Designing a nanobody against a Novosphingobium magnesium transporter

A surface that mixes oily side chains with charged ones poses a chemical problem: a binder has to shield the first kind from water without leaving the second buried and unpaired. The target here, a magnesium transporter from an unclassified Novosphingobium (possibly just one domain of it), presents such a surface on its helices and loops.

Target sequence: MTLEEANQTLRSGDGDIRPIIDWLHDEDATVLLPLLLDAETRTSVLYILSELPARRIPAPLRAAIREMMPGLDGPERLWAEEVLSDFCE

Starting nanobody: EVQLVESGGGTVQPGGSLRLSCEVSGTGYSIWKVGWDRQAPGKQRELVATILDNGIKNYADSVKGRFAISRDKDKNTVYLEMNNLKPEDTAVYYCDVKSRPRDSGRSFRSWGQGTQVTVSS

This is the structural model for those sequences.
Amino acid sequence: MTLEEANQTLRSGDGDIRPIIDWLHDEDATVLLPLLLDAETRTSVLYILSELPARRIPAPLRAAIREMMPGLDGPERLWAEEVLSDFCE
Amino acid sequence: EVQLVESGGGTVQPGGSLRLSCEVSGTGYSIWKVGWDRQAPGKQRELVATILDNGIKNYADSVKGRFAISRDKDKNTVYLEMNNLKPEDTAVYYCDVKSRPRDSGRSFRSWGQGTQVTVSS
């Protein structure tokens, strides 16, 4: 799978994210950074990250989520909190 | 408080179809994730399907192409249409909801009592 294929899935409005999760087992999840920064795909990326083990969420993504947290509300904030808290301990 | 009512389970022959429903009721909350888990005897609970508020879905590989999750926001109901059922689909199916009360910044997760699906040949 490529980043552009993942992008198309997340913009479809009814796509299945399981192939993206499977792809990230063998890929560095940092490749999703452009989609995390894009407001149209951000919520779906945050959900995808919440389904990964915390050890698979690279520091650049965690840092980006922490930096955007003050500006998030609603579902995006809840997903972001889930991602940052899943393996805090 | 959120209340969950699952229905639609039953016994069918292999190749049969069932439609599960999860009606979410209560006031003062927003729902942003609904899904179905299942647990077969002697096995761990596993994700079956999830639907987000924006329509994005997540299916387990074992059910992809056979099951379809959908949501009726007007009725606060989520459906799981199960087609081409196999004996390995036999399990208790649980509706799994993540929600946030309108007067709280915290989210919480709720499960229903479960509905039995049996596929026997």

All structures and binding effects described here are inferred by computation, and none is observed in an experiment. Residues are numbered sequentially along each chain, without an antibody numbering scheme. Every change is made to the binder, starting from the working design, meaning the best one so far. CDR1, CDR2 and CDR3 are the nanobody's variable loops.

Problem 1. The starting nanobody cannot be placed reliably on the target, so N58 in CDR2 has no assignable partners. What does N58Y do?

Solution. Predicted binding is reduced. The placement is still uncertain with the large aromatic tyrosine, so contacts offer no explanation.

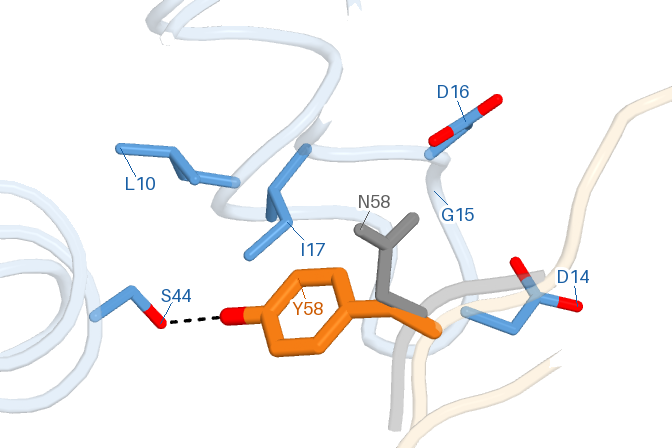
N58Y, with the old binder laid onto the new pose, shows the old side chain in gray, the new one in orange and target residues, including D16 and I17, in blue. These views use one predicted model apiece and draw its polar contacts as dashes; only those that persist from model to model count as bonds in the text.

Problem 2. R102T replaces a long, positive CDR3 side chain, whose contacts are likewise unknown, with a short, neutral one. How does the design rank?

Solution. It ranks worse than the start. No dependable complex emerges to suggest why, and arginine stays.

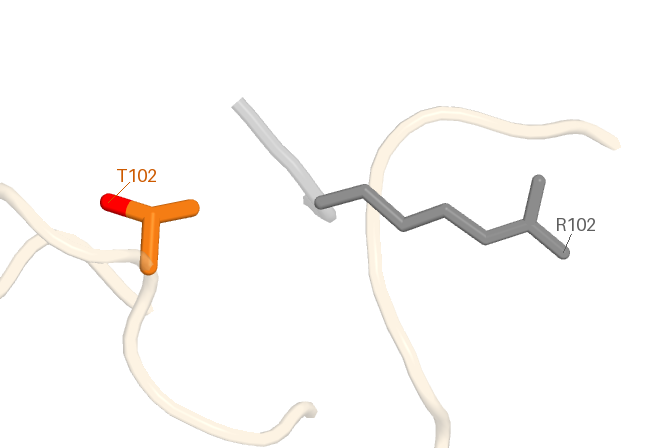
R102T is shown with the old binder laid onto the new pose and no target residue near enough to draw.

Problem 3. N54Y puts an aromatic ring in place of a small CDR2 amide with no established partner. Does it help?

Solution. No, this design is predicted to bind worse. Its position on the target remains unresolved, as does the cause.

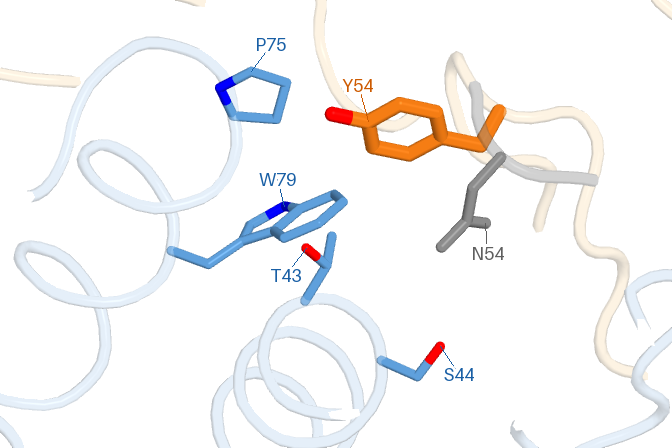
N54Y appears with target T43, S44, P75 and W79.

Problem 4. L52F keeps a CDR2 position nonpolar but makes it larger and flatter. With the leucine's contacts undefined, what is the effect?

Solution. The design ranks worse and is set aside. The model is too uncertain to show whether the extra bulk is responsible.

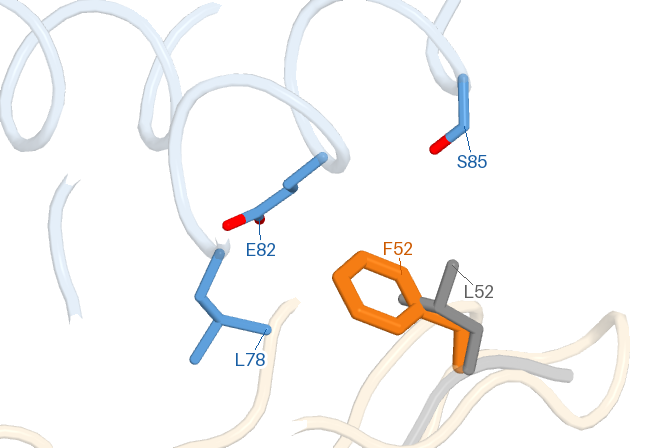
L52F is drawn with target L78, E82 and S85, the old binder overlaid on the new pose.

Problem 5. G105R adds a positive side chain at a flexible CDR3 glycine, again without known neighbors on the target. What follows?

Solution. Predicted binding is reduced. Although the target is rich in acidic residues, the added charge produces no trustworthy docking arrangement.

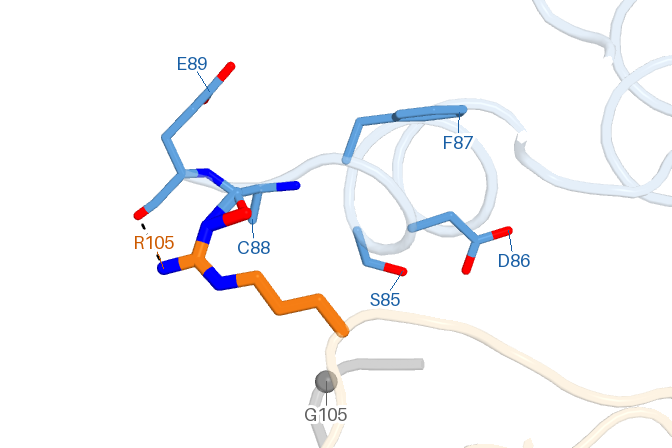
G105R is drawn with target S85 through E89, the old binder overlaid on the new pose.

Problem 6. Still in the starting sequence, K98L exchanges a CDR3 lysine of uncertain surroundings for leucine. How does it fare?

Solution. Predicted binding is improved, and this becomes the working design. The nanobody now has a credible placement, with its L98 grazing target L78 and W79. Leucine probably suits this oily patch better than lysine, whose charge is costly to remove from water.

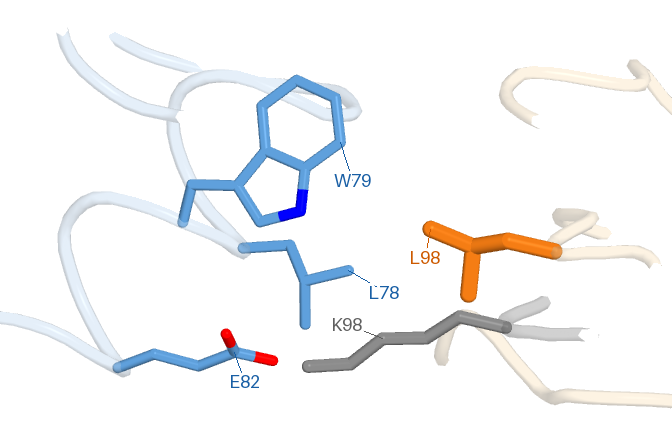
K98L is shown beside target L78, W79 and E82.

Problem 7. In CDR2, G55 lightly brushes the target loop at G13, D14 and G15. What happens with G55S?

Solution. The design ranks worse, and its placement is no longer reliable. Glycine may allow a backbone turn or close approach that serine hinders, so it is retained.

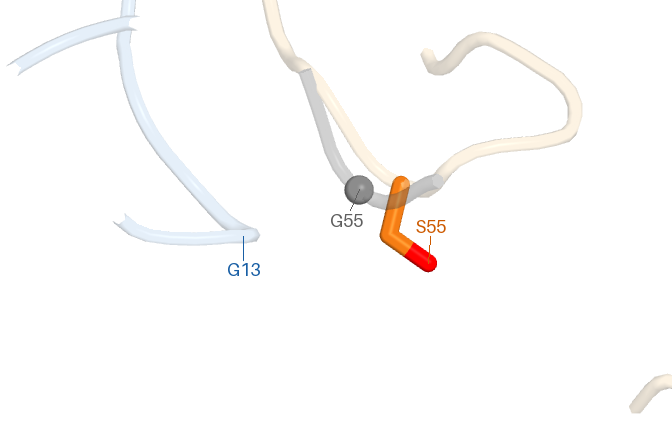
G55S is shown with target G13.

Problem 8. Binder L52 now rests against the rings of target Y47 and W79. What does L52M, another nonpolar option, do?

Solution. It is predicted to bind worse, and the complex becomes uncertain. Leucine's compact, branched shape may fit these rings better than flexible methionine. The earlier loss with phenylalanine is compatible with a shape preference, though that change came before any clear placement.

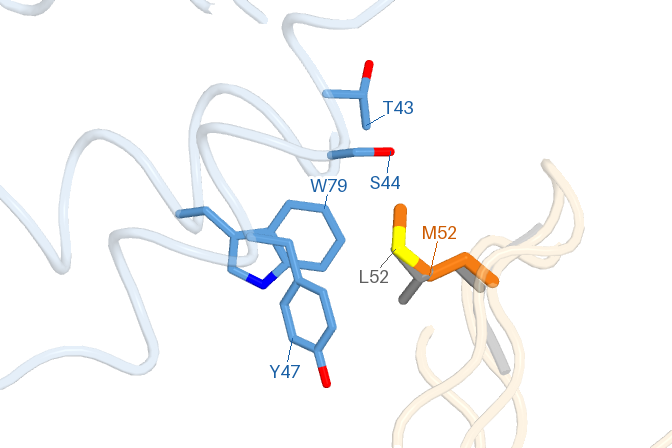
L52M appears among target T43, S44, Y47 and W79.

Problem 9. K57 in CDR2 hydrogen bonds to the backbone of target D14, and its own backbone pairs with those of target G15 and I17. How does K57R compare?

Solution. Predicted binding is essentially unchanged, and lysine stays. Arginine makes the same hydrogen bonds. Much of this contact runs through the main chain, which probably explains why either long, positive side chain serves.

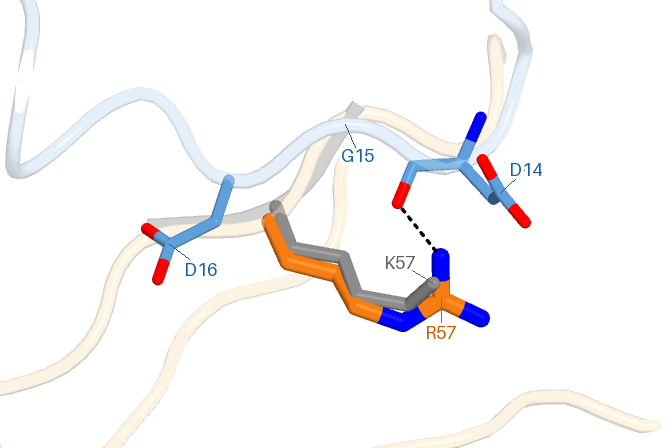
K57R is drawn alongside target D14, G15 and D16.

Problem 10. S107 in CDR3 lies against target L78. What comes of adding a methyl group through S107T?

Solution. The design ranks about the same and is not carried forward. Threonine only skims target G74, P75 and L78. Elsewhere, binder R100 gains a salt bridge to target D73, while binder K57 loses its hydrogen bond to the target D14 backbone. These shifts may offset one another.

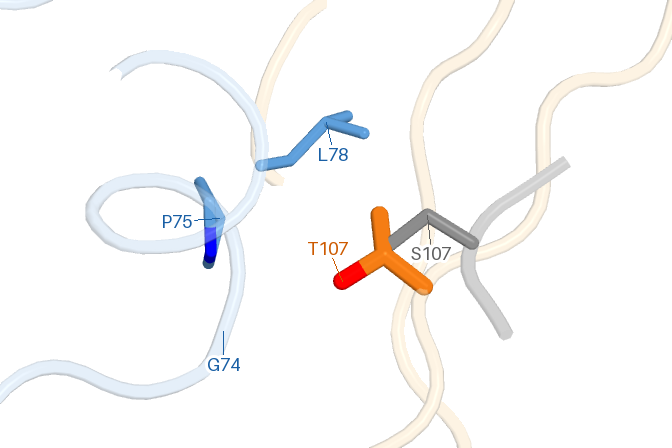
S107T is shown with target G74, P75 and L78.

Problem 11. Binder N54 hydrogen bonds to target S44. N54Q keeps the amide and lengthens the side chain by one carbon. What is the result?

Solution. Predicted binding is reduced, and the nanobody can no longer be positioned with confidence. Hydrogen bonds depend on distance and angle, so the longer side chain may overshoot its partner.

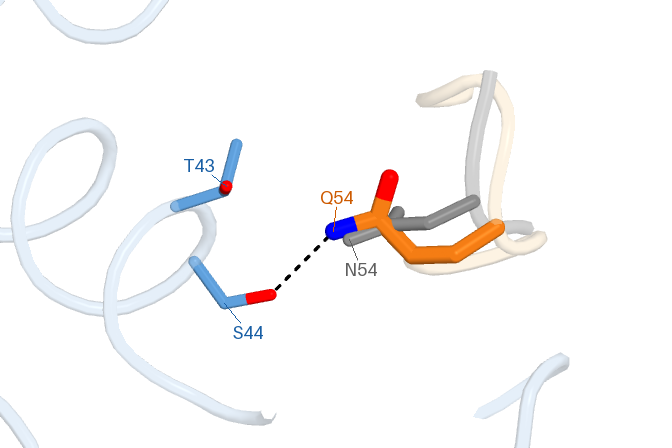
N54Q appears next to target T43 and S44.

Problem 12. Binder N58 contacts target I17 and hydrogen bonds to target R18. How does N58L, similar in size but nonpolar, rank?

Solution. It ranks better and joins K98L in the working design. Leucine nestles among target I17, R18, I21, Y47 and E51. Broader nonpolar contact, plausibly including the carbon stems of the charged residues, seems to outweigh the lost hydrogen bond. Tyrosine may have been too bulky here, although it was tried in a different background.

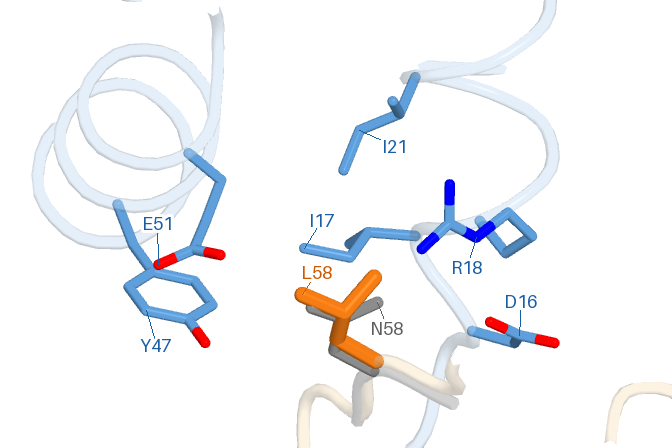
N58L is shown with target I17, R18, I21, Y47 and E51.

Problem 13. The target neighbors of binder L58 include positive R18 and negative E51, as well as I17, I21 and Y47. What does L58K do?

Solution. This design is predicted to bind worse, so leucine remains. Lysine forms a salt bridge with target E51 and still meets I17 and I21, but it leaves Y47 and brings its charge close to R18. Binder Y59 also loses its backbone hydrogen bond to target R18, and binder L98 loses contact with target L78. Repulsion and poorer packing probably cost more than the salt bridge returns.

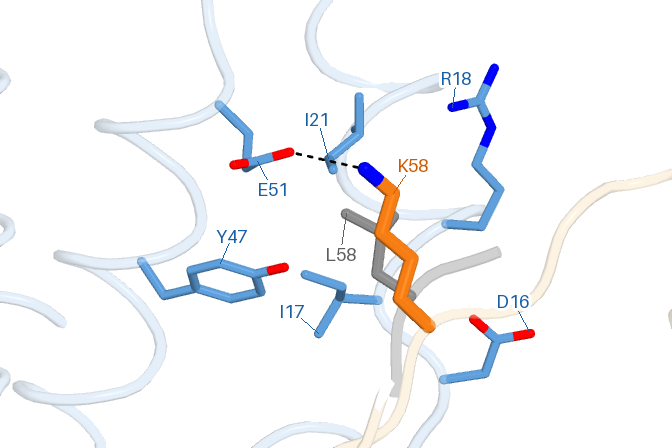
L58K is shown with target I17, R18, I21, Y47 and E51.

Problem 14. W32 in CDR1 covers target G74, P75 and L78. What is the effect of the smaller aromatic side chain in W32Y?

Solution. Predicted binding is improved, and the working design becomes W32Y/N58L/K98L. Tyrosine touches the same target residues, so the contacts alone do not explain the gain. Its smaller ring or polar tip may be easier to accommodate.

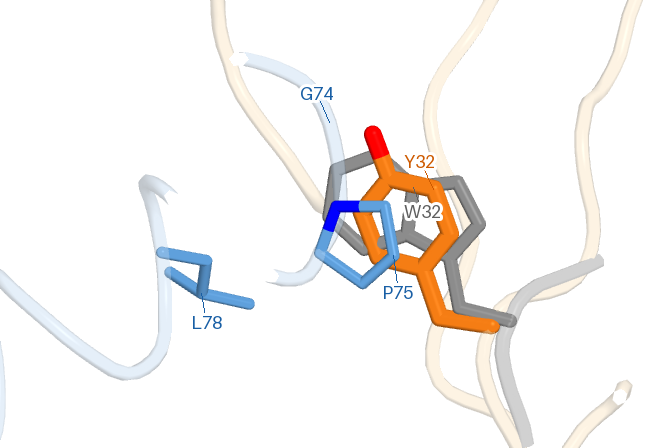
W32Y is drawn against target G74, P75 and L78.

Problem 15. R109 in CDR3 makes no lasting contact with the target. Does reversing its charge through R109E matter?

Solution. Predicted binding is about unchanged, and arginine is kept. Glutamate also finds no consistent partner. Binder D61 comes into contact with target R18, without an evident benefit.

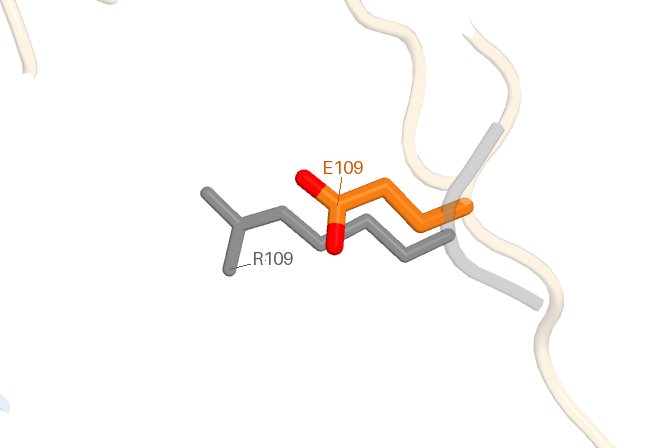
R109E is shown with no target residue close enough to draw.

Problem 16. R100, also in CDR3, makes only glancing contact with target G74. How does the charge reversal R100E fare?

Solution. It ranks better and enters the working design. Glutamate likewise just brushes target G74, but binder L98 now settles against target W79. The benefit may be indirect, through an adjustment of CDR3, since no new charge pair with the target appears.

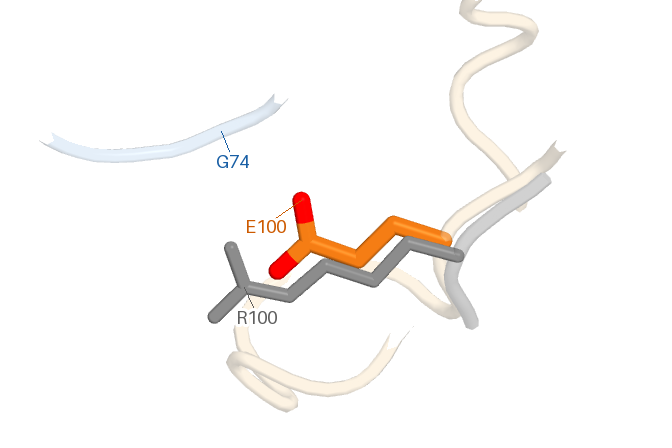
R100E is shown near target G74.

Problem 17. Binder Y32 sits against target G74, P75 and L78. What happens when Y32F removes its hydroxyl group?

Solution. Predicted binding is reduced, and tyrosine stays. Phenylalanine keeps target G74 and P75 but loses L78. Since tryptophan also ranks below tyrosine, a single ring with a polar tip seems to sit best, although no hydrogen bond from that tip to the target is seen in the model.

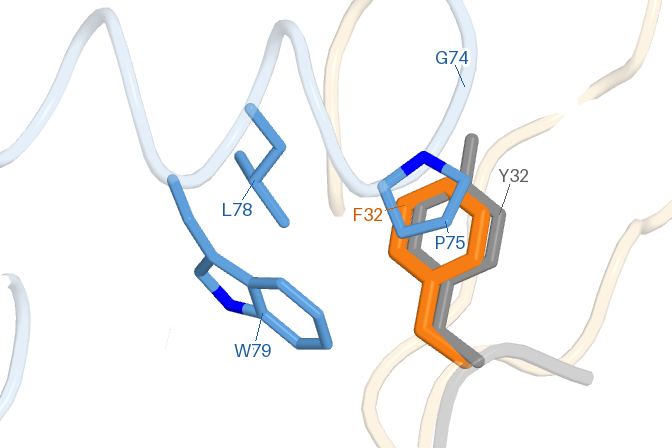
Y32F appears with target G74, P75, L78 and W79.

Problem 18. Binder L98 presses against target L78 and W79. How does the longer, unbranched side chain of L98M compare?

Solution. The design ranks worse and is dropped. Methionine retains target L78 but loses W79. Together with the lysine result, this suggests that the position depends on leucine's shape as well as its nonpolar character.

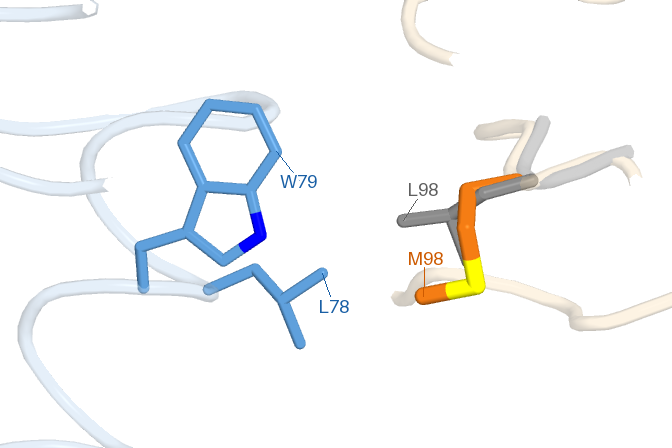
L98M is shown beside target L78 and W79.

Problem 19. N54A shortens the binder side chain that hydrogen bonds to target S44, leaving a methyl group. What follows?

Solution. The design is predicted to bind far worse. Alanine cannot make that side-chain bond and has only faint contact with target G13. With glutamine and, in the starting background, tyrosine also ranking worse, asparagine appears to supply a polar group at a suitable reach.

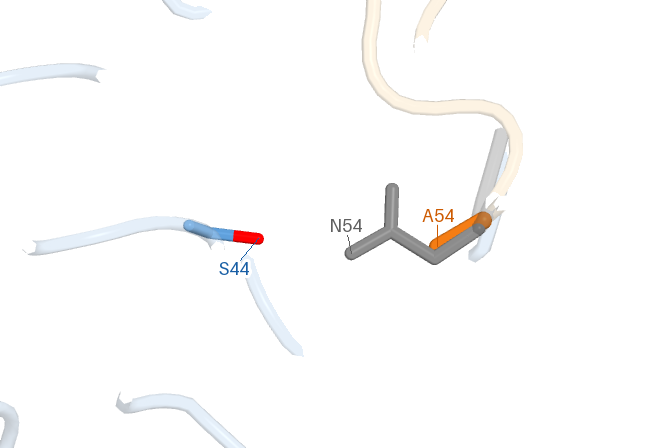
N54A is shown with target S44.

The best design overall is W32Y/N58L/K98L/R100E. It ranks far better than the start, and its interface is predicted with moderate confidence.

Final sequence: EVQLVESGGGTVQPGGSLRLSCEVSGTGYSIYKVGWDRQAPGKQRELVATILDNGIKLYADSVKGRFAISRDKDKNTVYLEMNNLKPEDTAVYYCDVLSEPRDSGRSFRSWGQGTQVTVSS

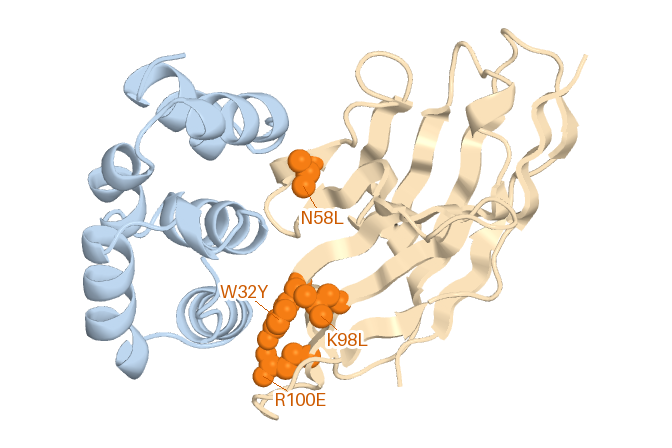
The whole final complex shows the target in pale blue and the binder in pale orange, with side chains that differ from the start as orange spheres.

The predictions favor a binder that covers the target's nonpolar patches with closely fitting side chains. Leucine is preferred at binder position 58, against target I17, I21 and Y47; at 52, against target Y47 and W79; and at 98, against target L78 and W79. Tyrosine is the favored ring at 32, over target G74, P75 and L78, and binder S107 also meets that leucine. Binder K33 and T50 contact target Y47, and binder I56 contacts target L10, G15 and I17, though these binder positions are untested.

The favored polar contacts come mainly from CDR2. Position 54 calls for asparagine to bond with target S44. Position 57 pairs its backbone with target G15 and I17 and accepts lysine or arginine. Target R18 is held by the backbone of binder Y59 and by a salt bridge from framework D61, which also lies near the like charge of target D22. At the edge of the interface, glutamate is favored over arginine at binder position 100, perhaps indirectly.

The predictions argue against methionine at binder position 52 or 98, serine in place of G55, removal of the Y32 hydroxyl, and lysine at 58, even with a salt bridge on offer. Most strongly, they argue against stripping the amide from N54.